# Recognition of an Alteromonadales acetyltransferase by a nanobody

A protein surface that mixes charged and nonpolar groups sets its partner a difficult problem: the nonpolar patches must be covered without stranding a charge away from water. The site considered here, on an acetyltransferase from Alteromonadales, was of this kind, with an exposed β-strand beside a helix rich in polar side chains.

Target sequence: MSFTKHYQAPNITDFMAIRNKVGWQNPAQSVVAKSLENSLFHICIEIDNTLVGYGRVVGDGAMYFYLLDIVVDPDFQSAGIGKSLMQEIERYLSKQITPGATVGLLAAHGKEAFYQQFGYQPRTGEPLGLGMCKFI

Starting nanobody: QVKLEESGGGLVQAGGSLRLSCAASGSIDNIDISGWFRQAPGKEREFVADIDYDDDFIYYADSVKGRFTIYRDNYKNTVYLQMNSLKPEDTAVYYCNALNLDEREEYWGQGTQVTVSS

Residues were numbered sequentially along each chain, not by an antibody scheme. No affinity was measured; all structures and outcomes were predictions. Each step made replacements in the nanobody and was compared with the parent, the best design up to that point.

## 1. R104Y

In CDR3, R104 hydrogen-bonded to the backbone of the target's F118. Replacing it with tyrosine was predicted to weaken affinity greatly. No reliable complex emerged, so the new contacts were unknown. A rigid aromatic ring may have been a poor substitute for a long, flexible cation.

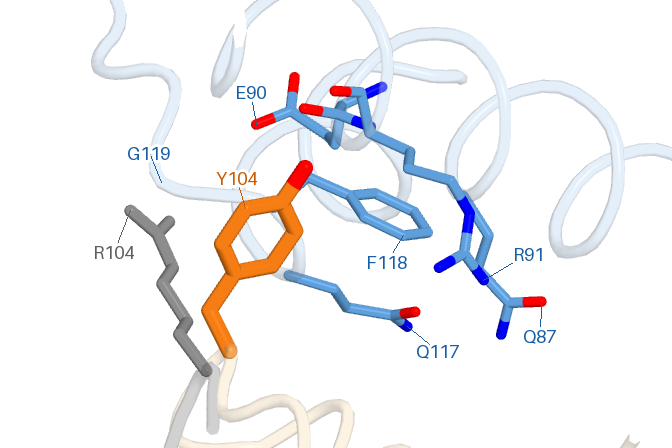
R104Y laid onto the parent's pose near the target's E90, R91 and F118, with the old side chain gray, the new one orange and target residues blue. Here and below, any dashes link polar atoms that lie close in one sampled model; only those that persist from model to model count as bonds in the text.

## 2. F57V + Y59W + N97R + E106L

In CDR2, F57 lay against the target's M1 and F3, and Y59 against its F3, K5, I45 and S84. In CDR3, N97 grazed the target's R91, with which E106 formed a salt bridge. Relative to the parent, predicted binding deteriorated sharply, and the variant could not be placed with confidence. Removing an acid and adding a cation near R91 was plausibly unfavorable, but no single replacement could be blamed.

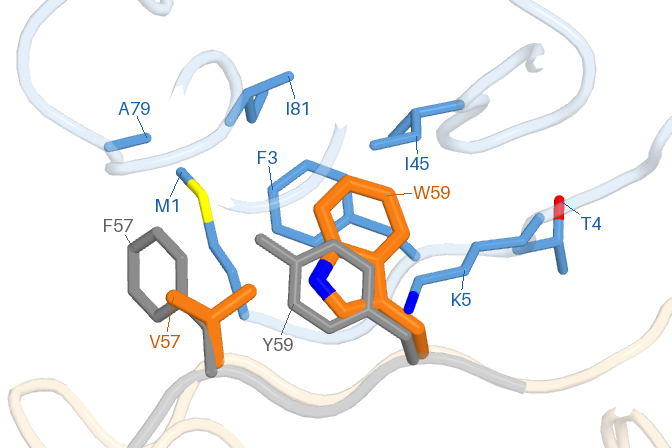
Y59W and F57V laid onto the parent's pose beside the target's M1, F3, K5 and I45.

## 3. I58T + L99R + L101Q + R104L

The backbone of I58, in CDR2, paired with the target's M1 and F3. The CDR3 residues L99, L101 and R104 met the target's R91, Q87 and F118 backbone, respectively. Against the parent, this variant was predicted to be a far poorer binder. Its position on the target was uncertain. L99R may have set one cation against another, although the accompanying replacements obscured the cause.

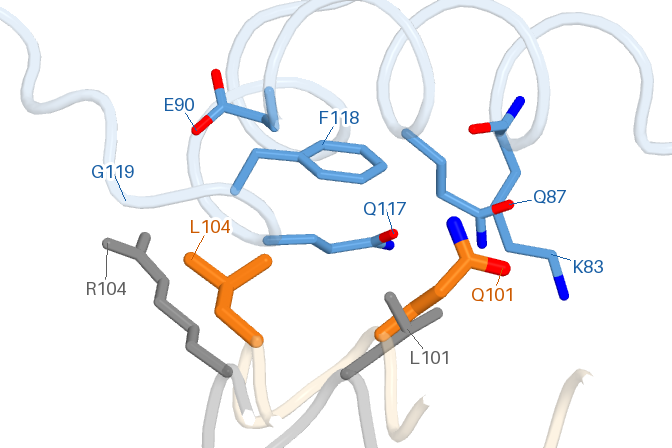
L101Q and R104L laid onto the parent's pose near the target's Q87, E90 and F118.

## 4. I33H + D54S + Y59R + R104T

I33, in CDR1, rested on the target's Q87, and D54, in CDR2, formed a salt bridge with its K83. Y59 covered the patch around the target's F3, while R104 reached its F118 backbone. According to the prediction, the variant was much worse at holding the target. No dependable arrangement was found, perhaps because packing and charge pairing were disturbed together.

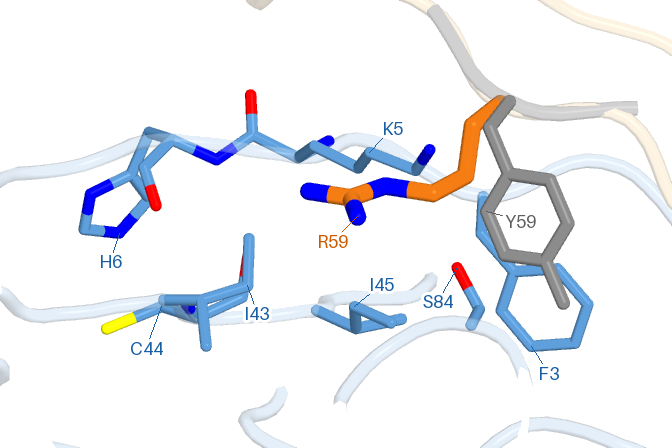
Y59R laid onto the parent's pose among the target's F3, K5, I45 and S84.

## 5. I58L

I58 made main-chain hydrogen bonds with the target's M1 and F3. The model suggested that leucine left affinity about where it was. L58 kept those bonds, as expected of an interaction that does not directly involve the side chain. Elsewhere, L101 gained contact with the target's F118 and D62 lost a hydrogen bond to its T4. The parent was retained.

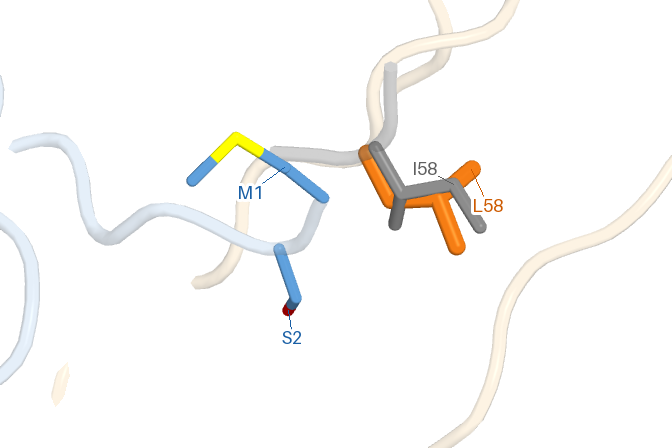
I58L beside the target's M1 and S2.

## 6. S34M + D52E + I58L + E106D

S34, in CDR1, had no persistent target contact, and I58 paired with the target's strand. D52, in CDR2, and E106 formed salt bridges with the target's K83 and R91, respectively. The combination was predicted to improve affinity and became the parent.

M34 still made no lasting contact, while L58 added packing on the target's S2. The longer E52 left K83 to hydrogen-bond with the target's S84, as Y59 now also did, and the shorter D106 paired with the target's K95. Adjusting the reach of the acids may have improved the fit. Credit could not be assigned, though I58L alone had been neutral.

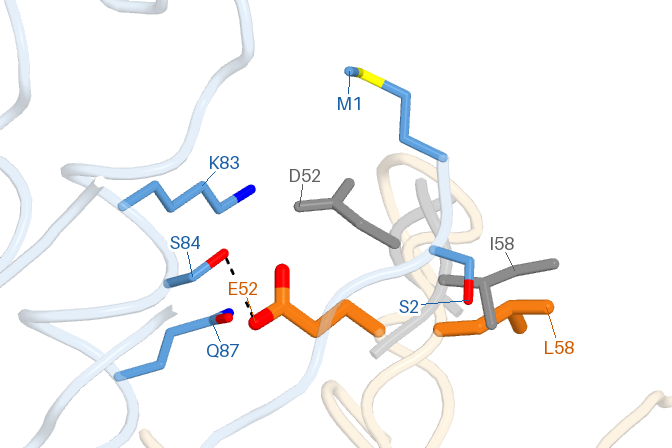
I58L and D52E with the target's M1, S2, K83, S84 and Q87.

## 7. F57I

The ring of F57 lay on the target's M1, F3 and G80. With isoleucine in its place, predicted binding improved greatly, and this variant became the parent.

I57 kept F3 and G80 but released M1. E52 moved its hydrogen bond from the target's S84 to Q87, Y60 gained packing on the target's S2, and D106 added a salt bridge with its R91. A smaller hydrophobe probably suited this spot against the helix and let the wider interface settle.

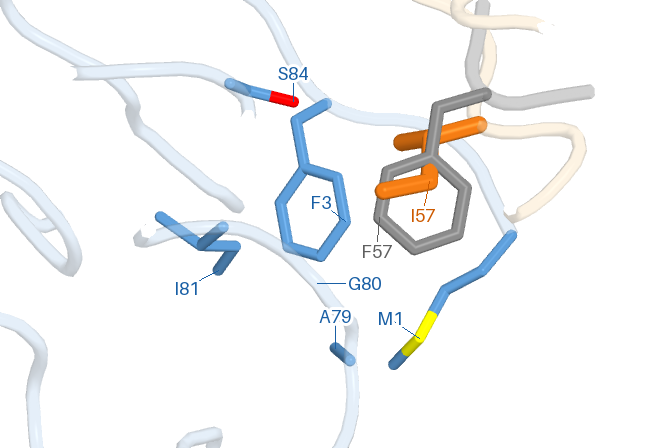
F57I near the target's M1, F3, G80 and I81.

## 8. I33Y

I33 packed against the target's Q87. Against the parent, I33Y was predicted to give a much poorer binder. Y33 hydrogen-bonded to the target's Q87 and S84 backbone, and packed on its Q87 and E88. However, E52 lost its bond to Q87, and D106 its salt bridge with the target's R91. The bulky ring apparently made its own contacts at the expense of better ones.

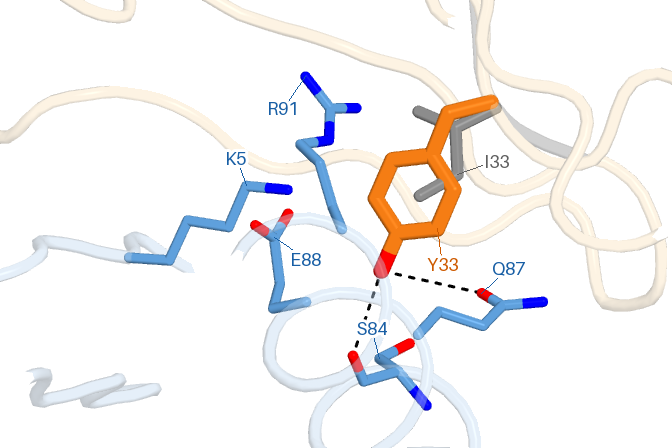
I33Y with the target's S84, Q87, E88 and R91.

## 9. D54E

D54 formed a salt bridge with the target's K83. According to the prediction, glutamate made the nanobody about as good at holding the target as before. E54 kept the bridge, and E52 also turned to K83, giving up the target's Q87. The flexible lysine seemed to accept either length of acid. The replacement was not carried forward.

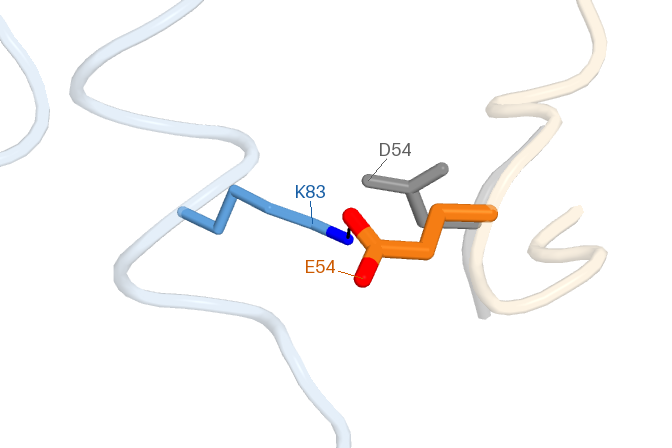
D54E and the target's K83.

## 10. R104Y

In this parent, R104 only brushed the target's S94. The model suggested that tyrosine left affinity far lower than before. As in step 1, no credible complex was obtained. So faint a contact did not explain the loss; arginine may have mattered through its charge or the shape of CDR3.

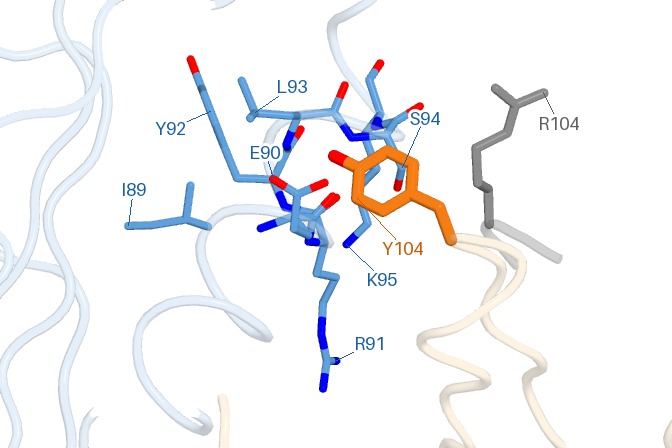
R104Y laid onto the parent's pose near the target's E90, R91, S94 and K95.

## 11. D56Q + L58E + Y59F + D106L

In CDR2, D56 grazed the target's M1, L58 lay along its M1 to F3 segment, and Y59 combined packing around its F3 with a hydrogen bond to its S84. D106 formed salt bridges with the target's R91 and K95. The set was predicted to weaken affinity greatly.

Q56 had no lasting contact, and E58 kept backbone pairing only with F3. F59 preserved the packing without the hydrogen bond, while L106 touched R91 and K95 without balancing their charge. These polar losses probably contributed, despite a new salt bridge from D50 to R91.

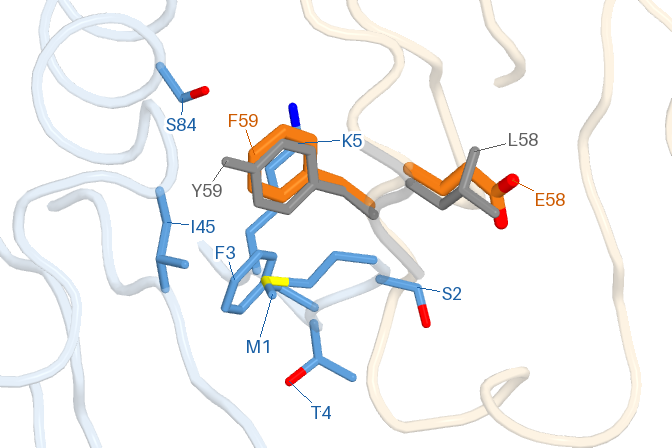
Y59F and L58E with the target's S2, F3, K5, I45 and S84.

## 12. D29S

D29, in CDR1, made no steady contact with the target. Relative to the parent, predicted binding persisted essentially unchanged. S29 likewise stayed clear, suggesting that this charge contributed little to recognition. The parent was kept.

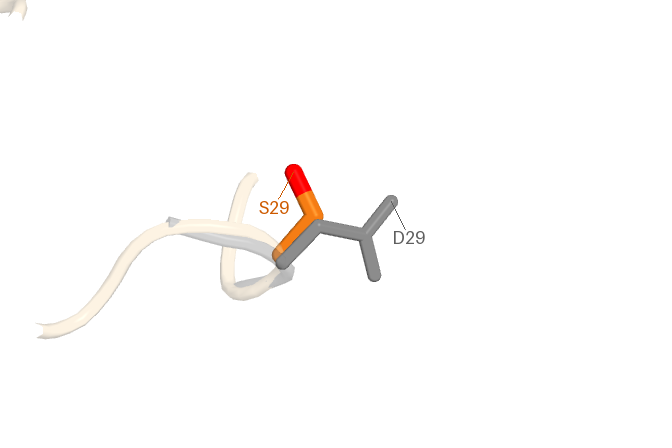
D29S, with no target residue close enough to be drawn.

## 13. I33D + Y59H + L101E + R104L

I33 rested on the target's Q87, L101 on its Q87 and E90, and Y59 on the patch around its F3 and S84. R104 lightly touched its S94. Against the parent, the variant was predicted to be a far poorer binder, and its placement was unresolved. Adding acids and removing a cation near the target's E88 and E90 may have caused repulsion, but the effects were inseparable.

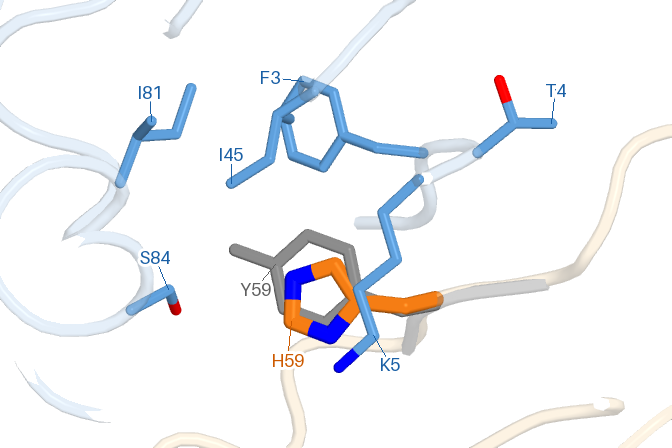
Y59H laid onto the parent's pose among the target's F3, K5, I45 and S84.

## 14. I33R + D50G + D55L + L58R

I33 touched the target's Q87, and L58 followed its strand. In CDR2, D50 paired with the target's K5, though close to its acidic E88, and D55 paired with its K83. According to the prediction, the variant was much worse at holding the target. No trustworthy complex formed in the model. Losing acids while gaining arginines probably suited these lysines poorly.

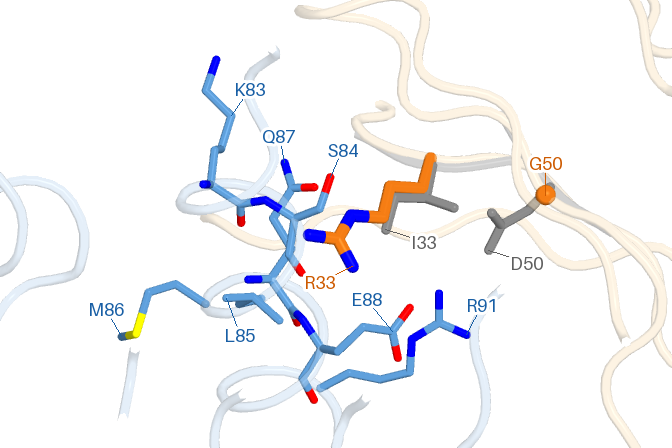
I33R and D50G laid onto the parent's pose near the target's S84, Q87, E88 and R91.

## 15. L99W

L99 packed against the target's R91. The model suggested that tryptophan left affinity higher than before, and the variant became the parent.

W99 spread over the target's E90, R91 and S94 and hydrogen-bonded to its Q87, while E52 returned from Q87 to the target's S84. L101 and R104 both engaged the target's F118. Indole offers a broad face and an NH donor, a likely match for a helix surface built from long polar side chains.

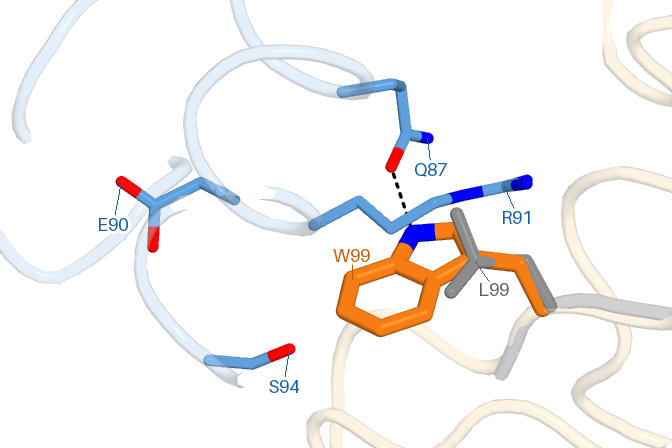
L99W with the target's Q87, E90, R91 and S94.

## 16. D106W

D106 packed on the target's R91 and formed salt bridges with its R91 and K95. Tryptophan here was predicted to weaken affinity greatly. W106 lay against both residues, but the bridges vanished, as did a hydrogen bond from N97 to R91. Although D50 picked up R91, aromatic packing apparently could not replace the carboxylate.

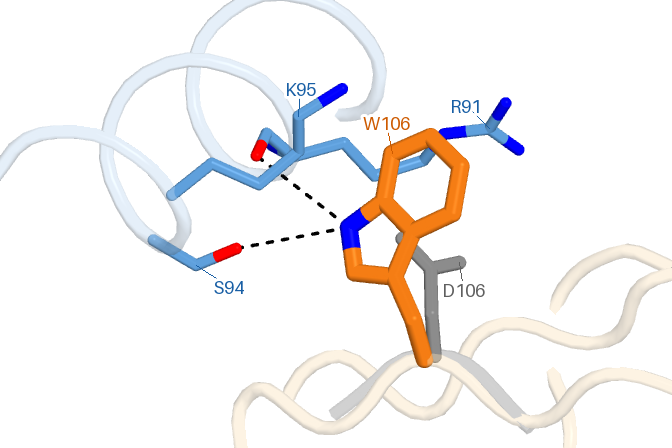
D106W with the target's R91, S94 and K95.

## 17. L58I

L58 made a backbone hydrogen bond with the target's F3. On restoring isoleucine, predicted binding remained about the same. I58 kept that bond and added packing on the target's S2. As in step 5, the two isomers appeared interchangeable, and leucine stayed.

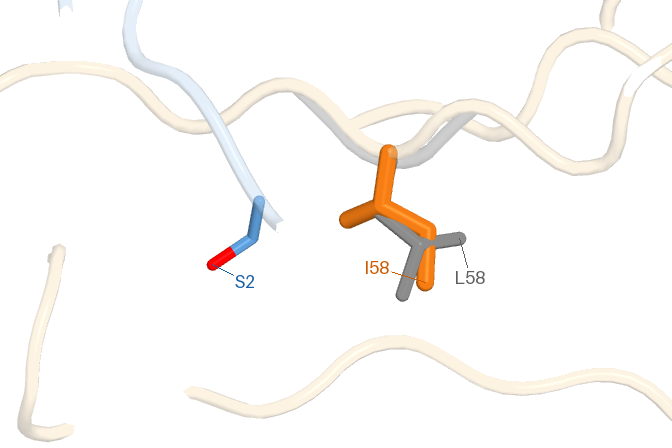
L58I beside the target's S2.

## 18. D106Y

D106 paired with the target's R91 and K95. Against the parent, D106Y was predicted to give a poorer binder, though by a smaller margin than D106W. Y106 packed only on K95, and D50 again took up R91. Loss of the negative charge was the likely common cause; the contacts did not explain why tyrosine cost less.

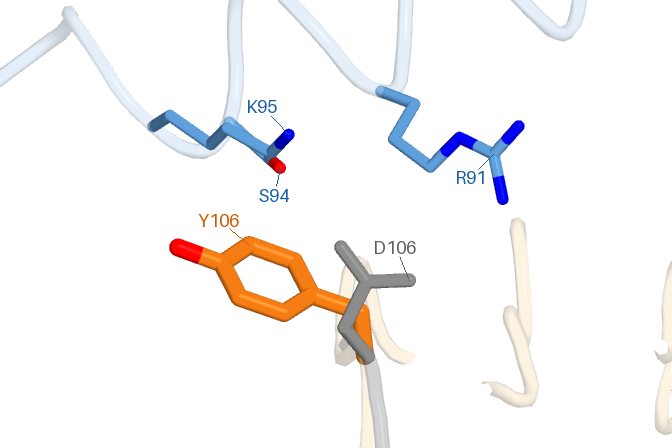
D106Y with the target's R91, S94 and K95.

## What the predictions favored

The best design arose in step 15 and carried S34M + D52E + F57I + I58L + L99W + E106D. It was predicted to bind far better than the starting nanobody, with a confidently modelled interface.

Final nanobody: QVKLEESGGGLVQAGGSLRLSCAASGSIDNIDIMGWFRQAPGKEREFVADIEYDDDILYYADSVKGRFTIYRDNYKNTVYLQMNSLKPEDTAVYYCNAWNLDEREDYWGQGTQVTVSS

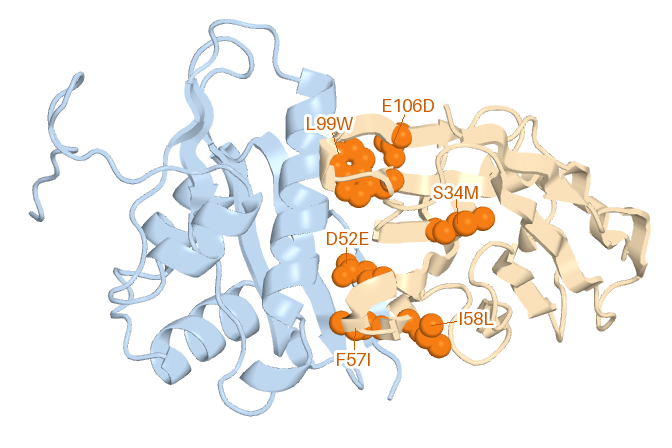
The final complex, with the target pale blue, the nanobody pale orange and the side chains that differ from the start as orange spheres.

Along the target's strand, the predictions favored backbone pairing through nanobody residues 58 and 60, with leucine or isoleucine at 58. Isoleucine was preferred to phenylalanine at 57, against the target's F3 and G80. Y59 supplied both a packing ring and a hydrogen bond to the target's S84, although it was never replaced alone.

Along the helix, they favored tryptophan at 99, supported by I33 and L101. Acids answered the target's cations: D50 for K5, aspartate or glutamate at 54 for K83, and D106 for R91 and K95. E52 hydrogen-bonded to the target's S84, and R104 paired with its E90 and F118 backbone.

The predictions disfavored tyrosine at 33 or 104, aromatic rings in place of the acid at 106, and combinations that stripped away established charge pairs. Added bulk helped at 99, where it extended existing packing, but not where it displaced a polar partnership.